# Binder mutations at the surface of a B box-type domain

An arginine, with a long, positively charged side chain that can both form hydrogen bonds and make nonpolar contact, marked the binding site on a B box-type domain-containing protein from Sulfolobaceae. Its partner was a 94-residue helical minibinder. Nothing was measured in the laboratory: all structures and effects were computed.

Target sequence: MKCEICEENISFFTCNLCGRQVCSNDYVTDKGICKVCEMSLCKLCQKHLSIGSCEICGNTVCEECTAYFDGARRICKNCYNKK

Starting binder sequence: MSEKEKAKQEFIELLKILEEIVEKFEAESKEFINDIIEILQGYAKRYFKSKIDRLLSDLILLNIILNQFRDGISDDKLRKAFKRIANRLIKEVQ

This is the structural model for those sequences.
């Protein structure tokens, strides 16, 4: 019943990405996701959750927007394509 | 002890290391912090798949907060946010 993010208010919404039960203060109505997921979205596509940061620009990006990854270094599609 | 139970303990221990960095104002390299976050993401993908989106969203949020600490550490609101998120992650894997 309590919001899974703030733990203070009653939950009214379910995040379409992570499934958290959240209150209106922690829900982004036009996107249908909680604020945690919104802040964690890929900066390039805004559709998928990020999995890491680009070492060049610093943006958090999802797997689809990652052009290079070797376990330690990540380069996003935007930075990789600026060759 | 099972691989999943060992992964749970290591996941929690790595979160505690990140908490110590925040609490003690330790300057750590961006690469070290990213390595810990990548390891935590690997455990989430391998052992906690039913909760993957919950874990990944919170782990990226911790990464963002830690990078802000490196740029201007001394904000109690960010420390409290970090602790709240880390505690949430610990609860999710137990």
């Amino acid at each position: 019943m309590k919001c899974e993010i703030c733990e203070e208010n009653i939950s009214f919404f379910t995040c379409n990405l992570c499934g958290r039960q959240v209150c209106s203060n922690d829900y982004v109505t036009d996107k249908g996701i909680c604020k945690v997921c919104e802040m964690s979205l890929c900066k390039l596509c805004q559709k998928h959750l990020s999995i890491g940061s680009c070492e060049i620009c610093g943006n958090t990006v999802c797997e689809e927007c990652t052009a290079y990854f070797d376990g330690a270094r990540r380069i996003c599609k935007n930075c990789y394509n600026k060759k | 002890m099972s691989e999943k139970e060992k992964a749970k303990q290591e996941f929690i221990e790595l979160l505690k290391i990140l908490e110590e960095i925040v609490e003690k104002f330790e300057a750590e390299s961006k690469e070290f912090i990213n390595d810990i976050i990548e390891i935590l993401q690997g455990y989430a993908k391998r052992y906690f798949k039913s909760k993957i989106d919950r874990l990944l969203s919170d782990l990226i949020l911790l990464n963002i907060i830690l990078n802000q600490f490196r740029d201007g550490i001394s904000d109690d609101k960010l420390r409290k946010a970090f602790k709240r998120i880390a505690n949430r992650l610990i609860k999710e894997v137990q």

Binder helix 3 initially lay across the site, from the target's R20 and C18 to its I51 and T60, with helices 2 and 4 adding peripheral contacts. All mutations were in the binder. Each variant was built on and compared with the working design, the best one up to that point.

## Helix 2 and the middle of helix 3

Adopting E38Y and I60H was predicted to leave the target held far more weakly. Binder E38 had rested against target F69 and formed a salt bridge with target R74, while binder I60 sat among target S40, S50, I51 and T60. The variant could not be placed reliably, so its new contacts were unknown. A polar imidazole may have been a poor substitute for the branched hydrocarbon, although the lost charge at position 38 was also a candidate. The starting design was retained.

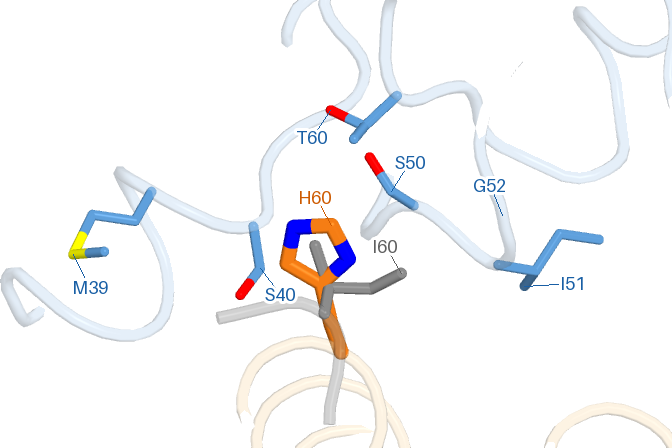
Binder I60H near target S40, S50, I51 and T60, with the old side chain in gray, the new one in orange and target residues in blue. Throughout, dashed lines are the polar contacts of just the one model drawn; the text follows the consensus of the predictions, so the two can differ.

For the E38D, I60M and R88Q variant, the prediction was weaker binding. Aspartate kept the charge that had paired with target R74 but shortened its reach, methionine made position 60 longer and unbranched, and glutamine removed a positive charge near target R20. No dependable binding geometry emerged. Any relief of repulsion was apparently outweighed, and the variant was set aside.

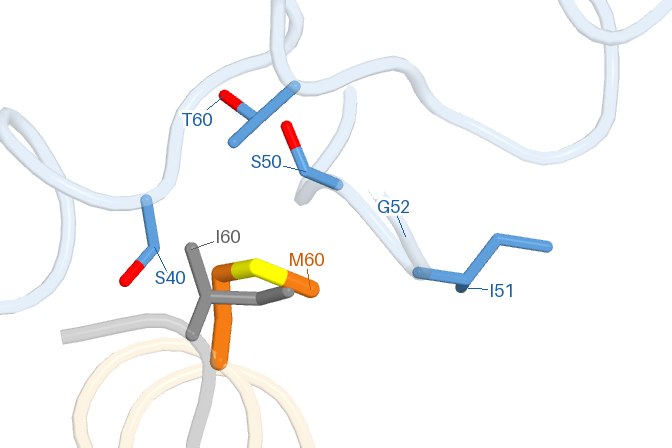
Binder I60M beside target S40, S50, I51 and T60.

## The start of helix 3 and its neighbours

The variant combining E38L, R54K and L61R gave a large predicted loss of affinity. Binder R54 had formed a salt bridge with target E4 and hydrogen bonds to the backbone of target C18 and G19, while binder L61 lay against target V36 and M39. The new arrangement was uncertain, but a charged arginine on that nonpolar patch was a plausible liability. Leucine at position 38 also could not form a salt bridge. None of the mutations was kept.

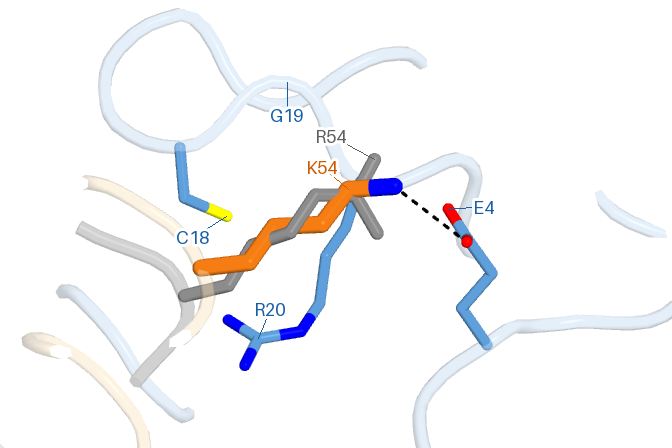
Binder R54K with target E4, C18, G19 and R20.

In the I52D and R54K variant, the binder's modelled hold on the target was much weaker. Binder I52, in the loop before helix 3, had made no persistent contact with the target, and the mutated complex was too uncertain to interpret. Aspartate may have unsettled that loop, but its effect could not be separated from that of the lysine. The working design was unchanged.

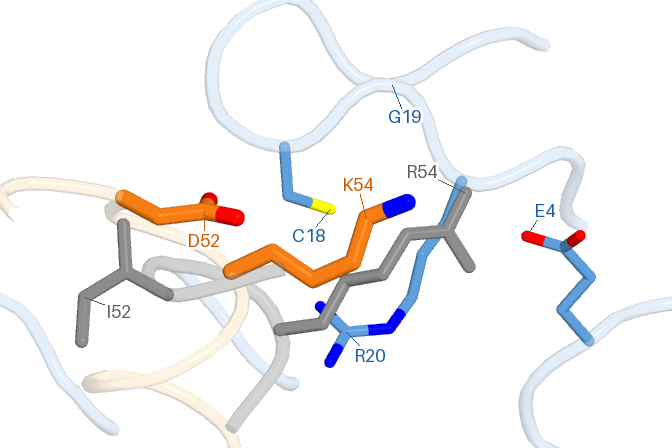
Binder R54K and I52D, shown with target E4, C18, G19 and R20.

## The flanking helices

With E38S, L40I and K45R adopted, the target was expected to be held more weakly. Of these helix 2 positions, only E38 had engaged the target consistently, and serine lacked its length and charge. The other two mutations could have acted through the binder's own structure. Without a trustworthy model of the complex the cause remained open, and the variant was dropped.

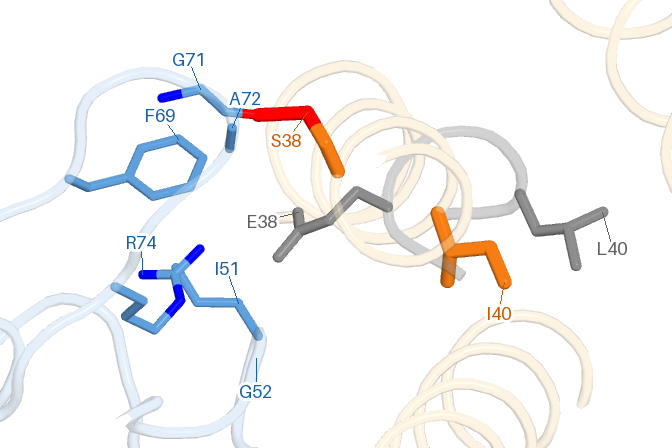
Binder E38S and L40I, shown with target F69, A72 and R74.

The D58N, R84I and E92Y variant was predicted to bind much less well. Asparagine neutralized binder D58, which had formed a salt bridge with target R20. On helix 4, R84 had only grazed target I5, and E92 had sat near the like charge of target E4. No clear bound position was found, so the loss could not be assigned to the salt bridge, and the mutations were discarded.

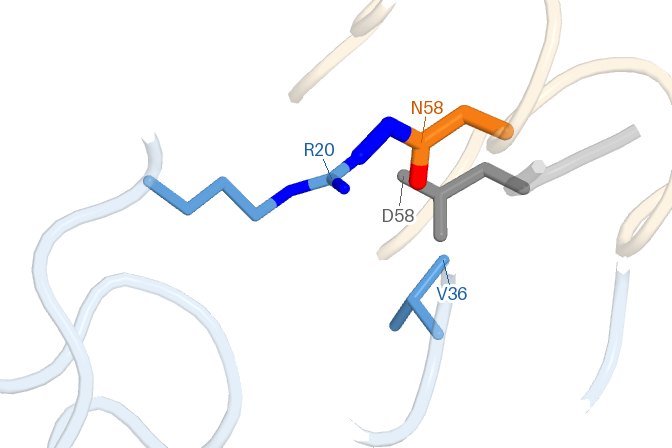
Binder D58N next to target R20 and V36.

Q41Y, D58Y and I60W together yielded a predicted loss of affinity. Aromatic rings replaced binder Q41, which had hydrogen-bonded to the backbone of target I51, and the helix 3 residues facing target R20 and S40. Crowding was a reasonable suspicion, particularly with tryptophan, but the model was too uncertain to show it. The starting design remained in place.

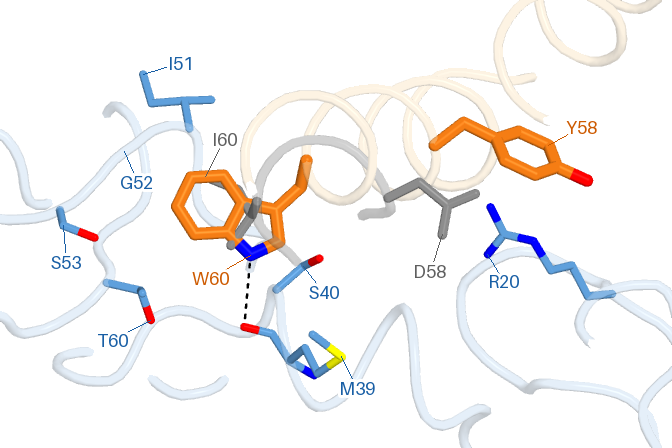
Binder I60W and D58Y, shown with target R20, S40, I51 and T60.

## Around the target's R20

In the F48Y and R54K variant, the computed hold on the target was stronger. Binder K54 preserved the salt bridge to target E4, the contacts with target C18 and R20, and the backbone hydrogen bond to R20. It gave up the hydrogen bonds to the target's C18 and G19 backbone, but no longer placed a like charge close to R20, which may have helped. Neither F48 nor Y48 of the binder touched the target steadily, and the contribution of each mutation was unresolved. This became the working design, showing that the lysine shared by two earlier variants could be accommodated.

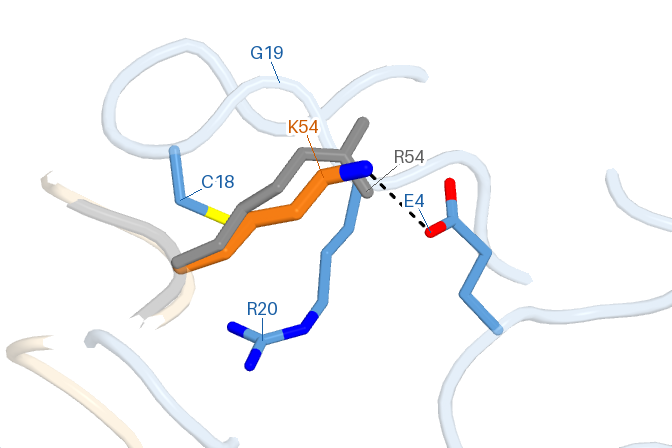
Binder R54K alongside target E4, C18, G19 and R20.

Taking up Q41V, K54Y and I60N was predicted to loosen the hold on the target greatly. Tyrosine removed the binder's charge opposite target E4, and asparagine put a small polar group where isoleucine had met target I51. Valine offered no side-chain hydrogen bond at position 41. Any of these could have contributed, as the complex was not reliably modelled. The variant was not kept.

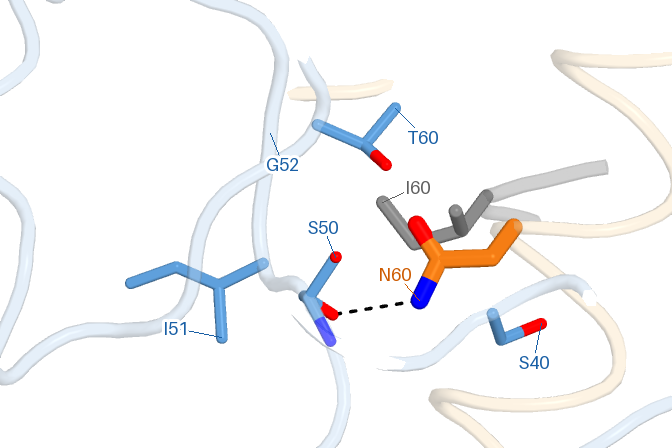
Binder I60N near target S40, S50, I51 and T60.

For K54R with R84K, the calculation pointed to much poorer binding. Both mutations conserved charge, and binder R84 had no lasting target contact in the working design. Although no credible bound structure was obtained, the result was consistent with lysine suiting the space beside target R20 better than arginine's broad guanidinium group. An effect of R84K could not be excluded, and both mutations were dropped.

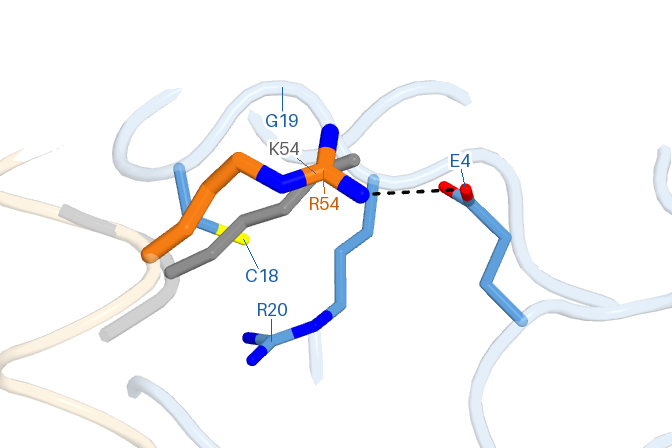
Binder K54R with target E4, C18, G19 and R20.

The L14F, D58S and K91R variant produced a predicted gain in affinity. Binder S58 exchanged the salt bridge to target R20 for a hydrogen bond, so a negative charge was evidently dispensable there. Binder R91 maintained the salt bridge to target E7, and position 14 stayed out of the interface. Helix 2 also changed partners: E38 left target F69 and R74 for A72, Q41 moved its hydrogen bond from target I51 to R74, and A44 met target I51. No single cause stood out, and all three mutations were carried forward.

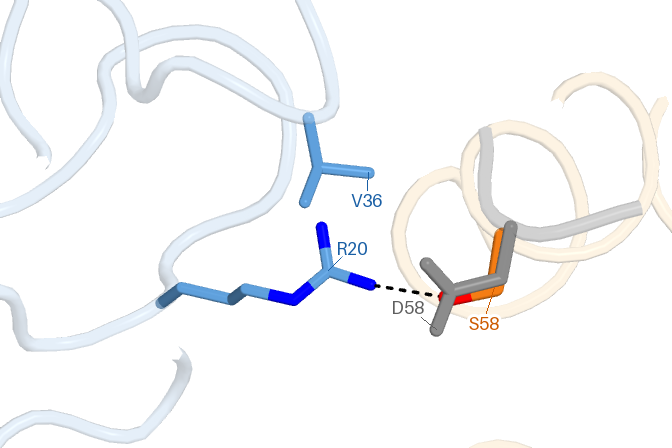
Binder D58S facing target R20 and V36.

## The target's I51 face and the supporting helices

In the Y48E, L56F and E92K variant, the predicted hold was far weaker. By this stage binder Y48 lay against target I51 and hydrogen-bonded to target E63, binder L56 touched target L49, and binder E92 formed a salt bridge with target R20. The mutations risked setting like charges opposite both E63 and R20, while adding bulk beside L49. Repulsion was plausible but unconfirmed, since the variant's placement was unreliable. The working design was retained.

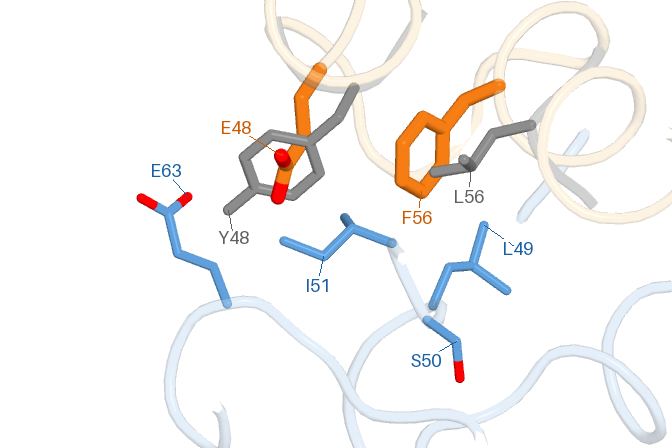
Binder Y48E and L56F, shown with target L49, S50, I51 and E63.

Were K6R, F32K and F82M adopted, the target would be held far more weakly, according to the prediction. None of these positions contacted the target steadily before or after mutation. Nevertheless, binder A44 lost target I51, Q41 lost its bond to target R74, and E38 returned from target A72 to R74. Replacing the phenylalanines may have disturbed the core that positioned helix 2. The variant was discarded.

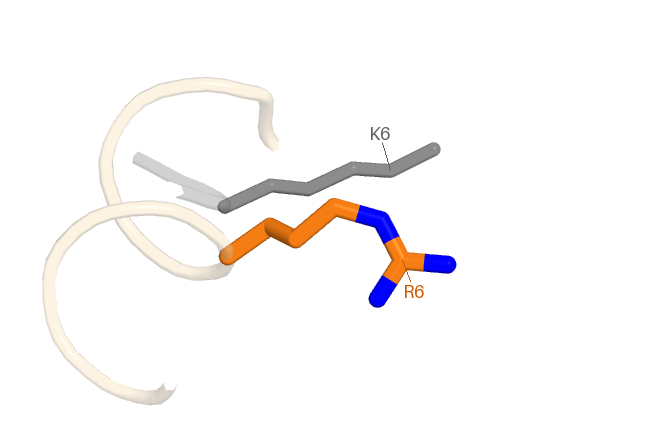
Binder K6R, with no target residue near enough to be drawn.

The Q41L and I60Q variant was computed to bind much more poorly. Binder L41 only brushed target I51, lacking the glutamine's contact with target G52 and hydrogen bond to target R74. Binder Q60 still met target S50 and I51 but lost S40 and T60, and binder A44 and Y48 both parted from target I51. A flexible polar side chain seemed to fill isoleucine's place poorly, though L41 may have shared the responsibility. Neither mutation was kept.

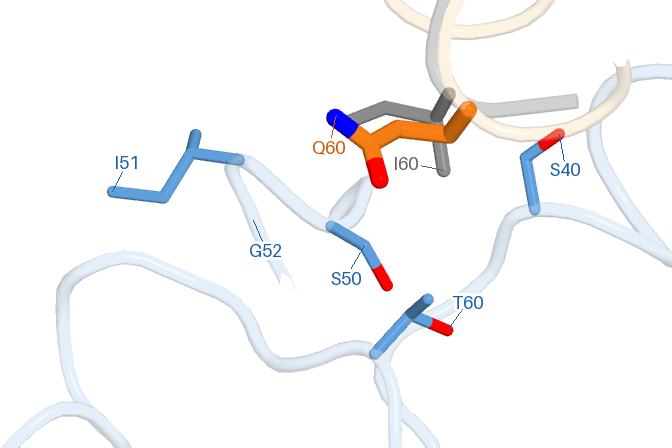
Binder I60Q beside target S40, S50, I51 and T60.

Q41Y with Y48R brought a large predicted drop in affinity. Binder Y41 lay against target I51 and G52 but made no hydrogen bond to target R74. Binder R48 found no stable partner, despite a charge complementary to target E63, suggesting that the tyrosine ring had mattered. Binder N67 also lost its hydrogen bond to the backbone of target G58, and binder E92 its salt bridge to target R20. The working design stood.

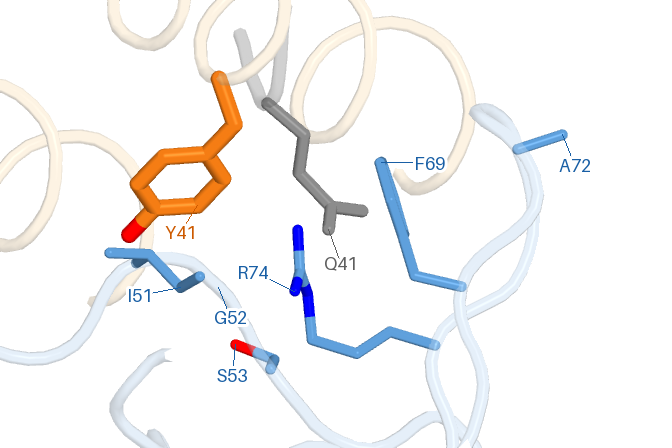
Binder Q41Y near target I51, G52 and R74.

## The ends of helix 3 and adjacent positions

In the D53Y, A81F and R88L variant, the modelled hold on the target was much stronger. Binder Y53 met target C18 and L49 as aspartate had, but with a ring better suited to nonpolar neighbours. Binder F81 reached target M39, which alanine had not. Binder L88 made only glancing contacts, with target E4, I5, R20 and V36, but removed a positive charge from that region. Binder R91 gained a hydrogen bond to the backbone of target E4, whereas binder E38, Q41 and I60 lost contact with target A72, R74 and T60, respectively. Better nonpolar coverage probably outweighed those losses, and the three mutations entered the working design together.

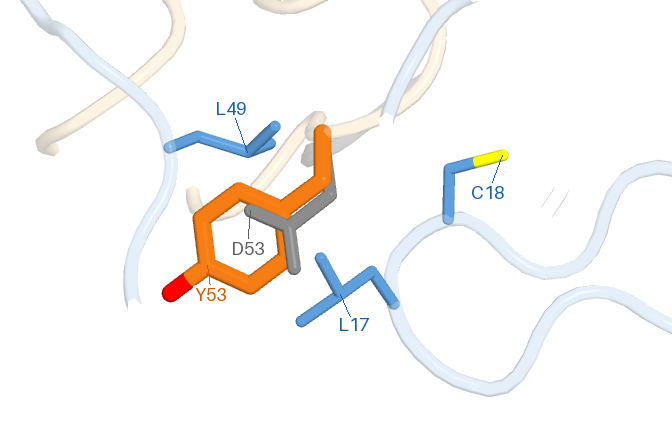
Binder D53Y with target L17, C18 and L49.

Adoption of I33L, N63L and I73V was expected to weaken the hold on the target sharply. Binder N63 had hydrogen-bonded to target S53, which a leucine side chain could not do. Binder I33 and I73 had no regular target contacts, though they may have supported the fold. The variant's binding geometry was unresolved, leaving the lost hydrogen bond a likely but unproven cause, and the mutations were not kept.

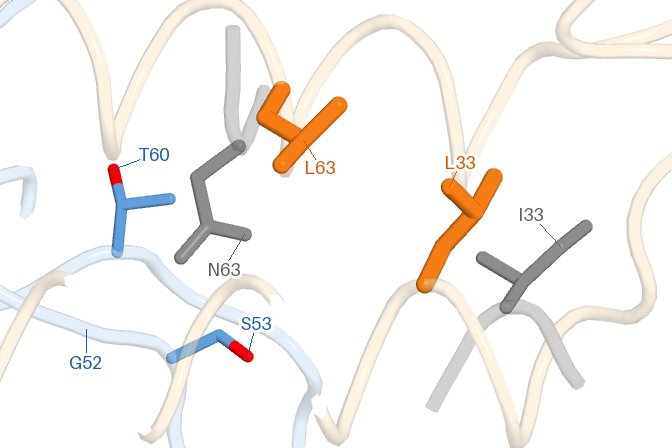
Binder N63L and I33L, shown with target G52, S53 and T60.

## The complex and the target's preferences

The best design overall carried L14F, F48Y, D53Y, R54K, D58S, A81F, R88L and K91R. Its interface was modelled with confidence, and it was predicted to bind far better than the starting design.

Final binder sequence: MSEKEKAKQEFIEFLKILEEIVEKFEAESKEFINDIIEILQGYAKRYYKSKIYKLLSSLILLNIILNQFRDGISDDKLRKFFKRIANLLIREVQ

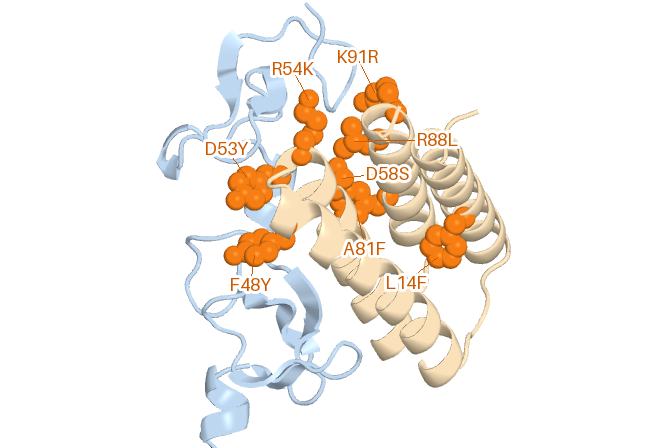
The final complex, with the target in pale blue, the binder in pale orange and side chains that differ from the start as orange spheres.

Because mutations always came in groups, the preferences at single positions were inferences. The predictions favored a helix 3 with nonpolar or aromatic side chains across the site: binder Y53 and L56 at target L49, I60 at target S40, S50 and I51, L61 at target V36 and M39, and I64 at target T60. Aromatic rings on the flanking helices extended this surface, with binder Y48 at target I51 and E63, and F81 at target M39.

The favored polar contacts placed binder S57, S58 and E92 around target R20, binder K54 and R91 opposite target E4 and E7, and binder N63 and N67 at target S53. Binder E38 and Q41 made no steady contacts in the final model.

The predictions argued against replacing binder I60, since every variant that did so fared worse. They also suggested avoiding extra positive charge near target R20, charged side chains at binder positions 48 and 61, loss of the hydrogen bond at 63, and replacement of the binder phenylalanines that may support the helices from behind.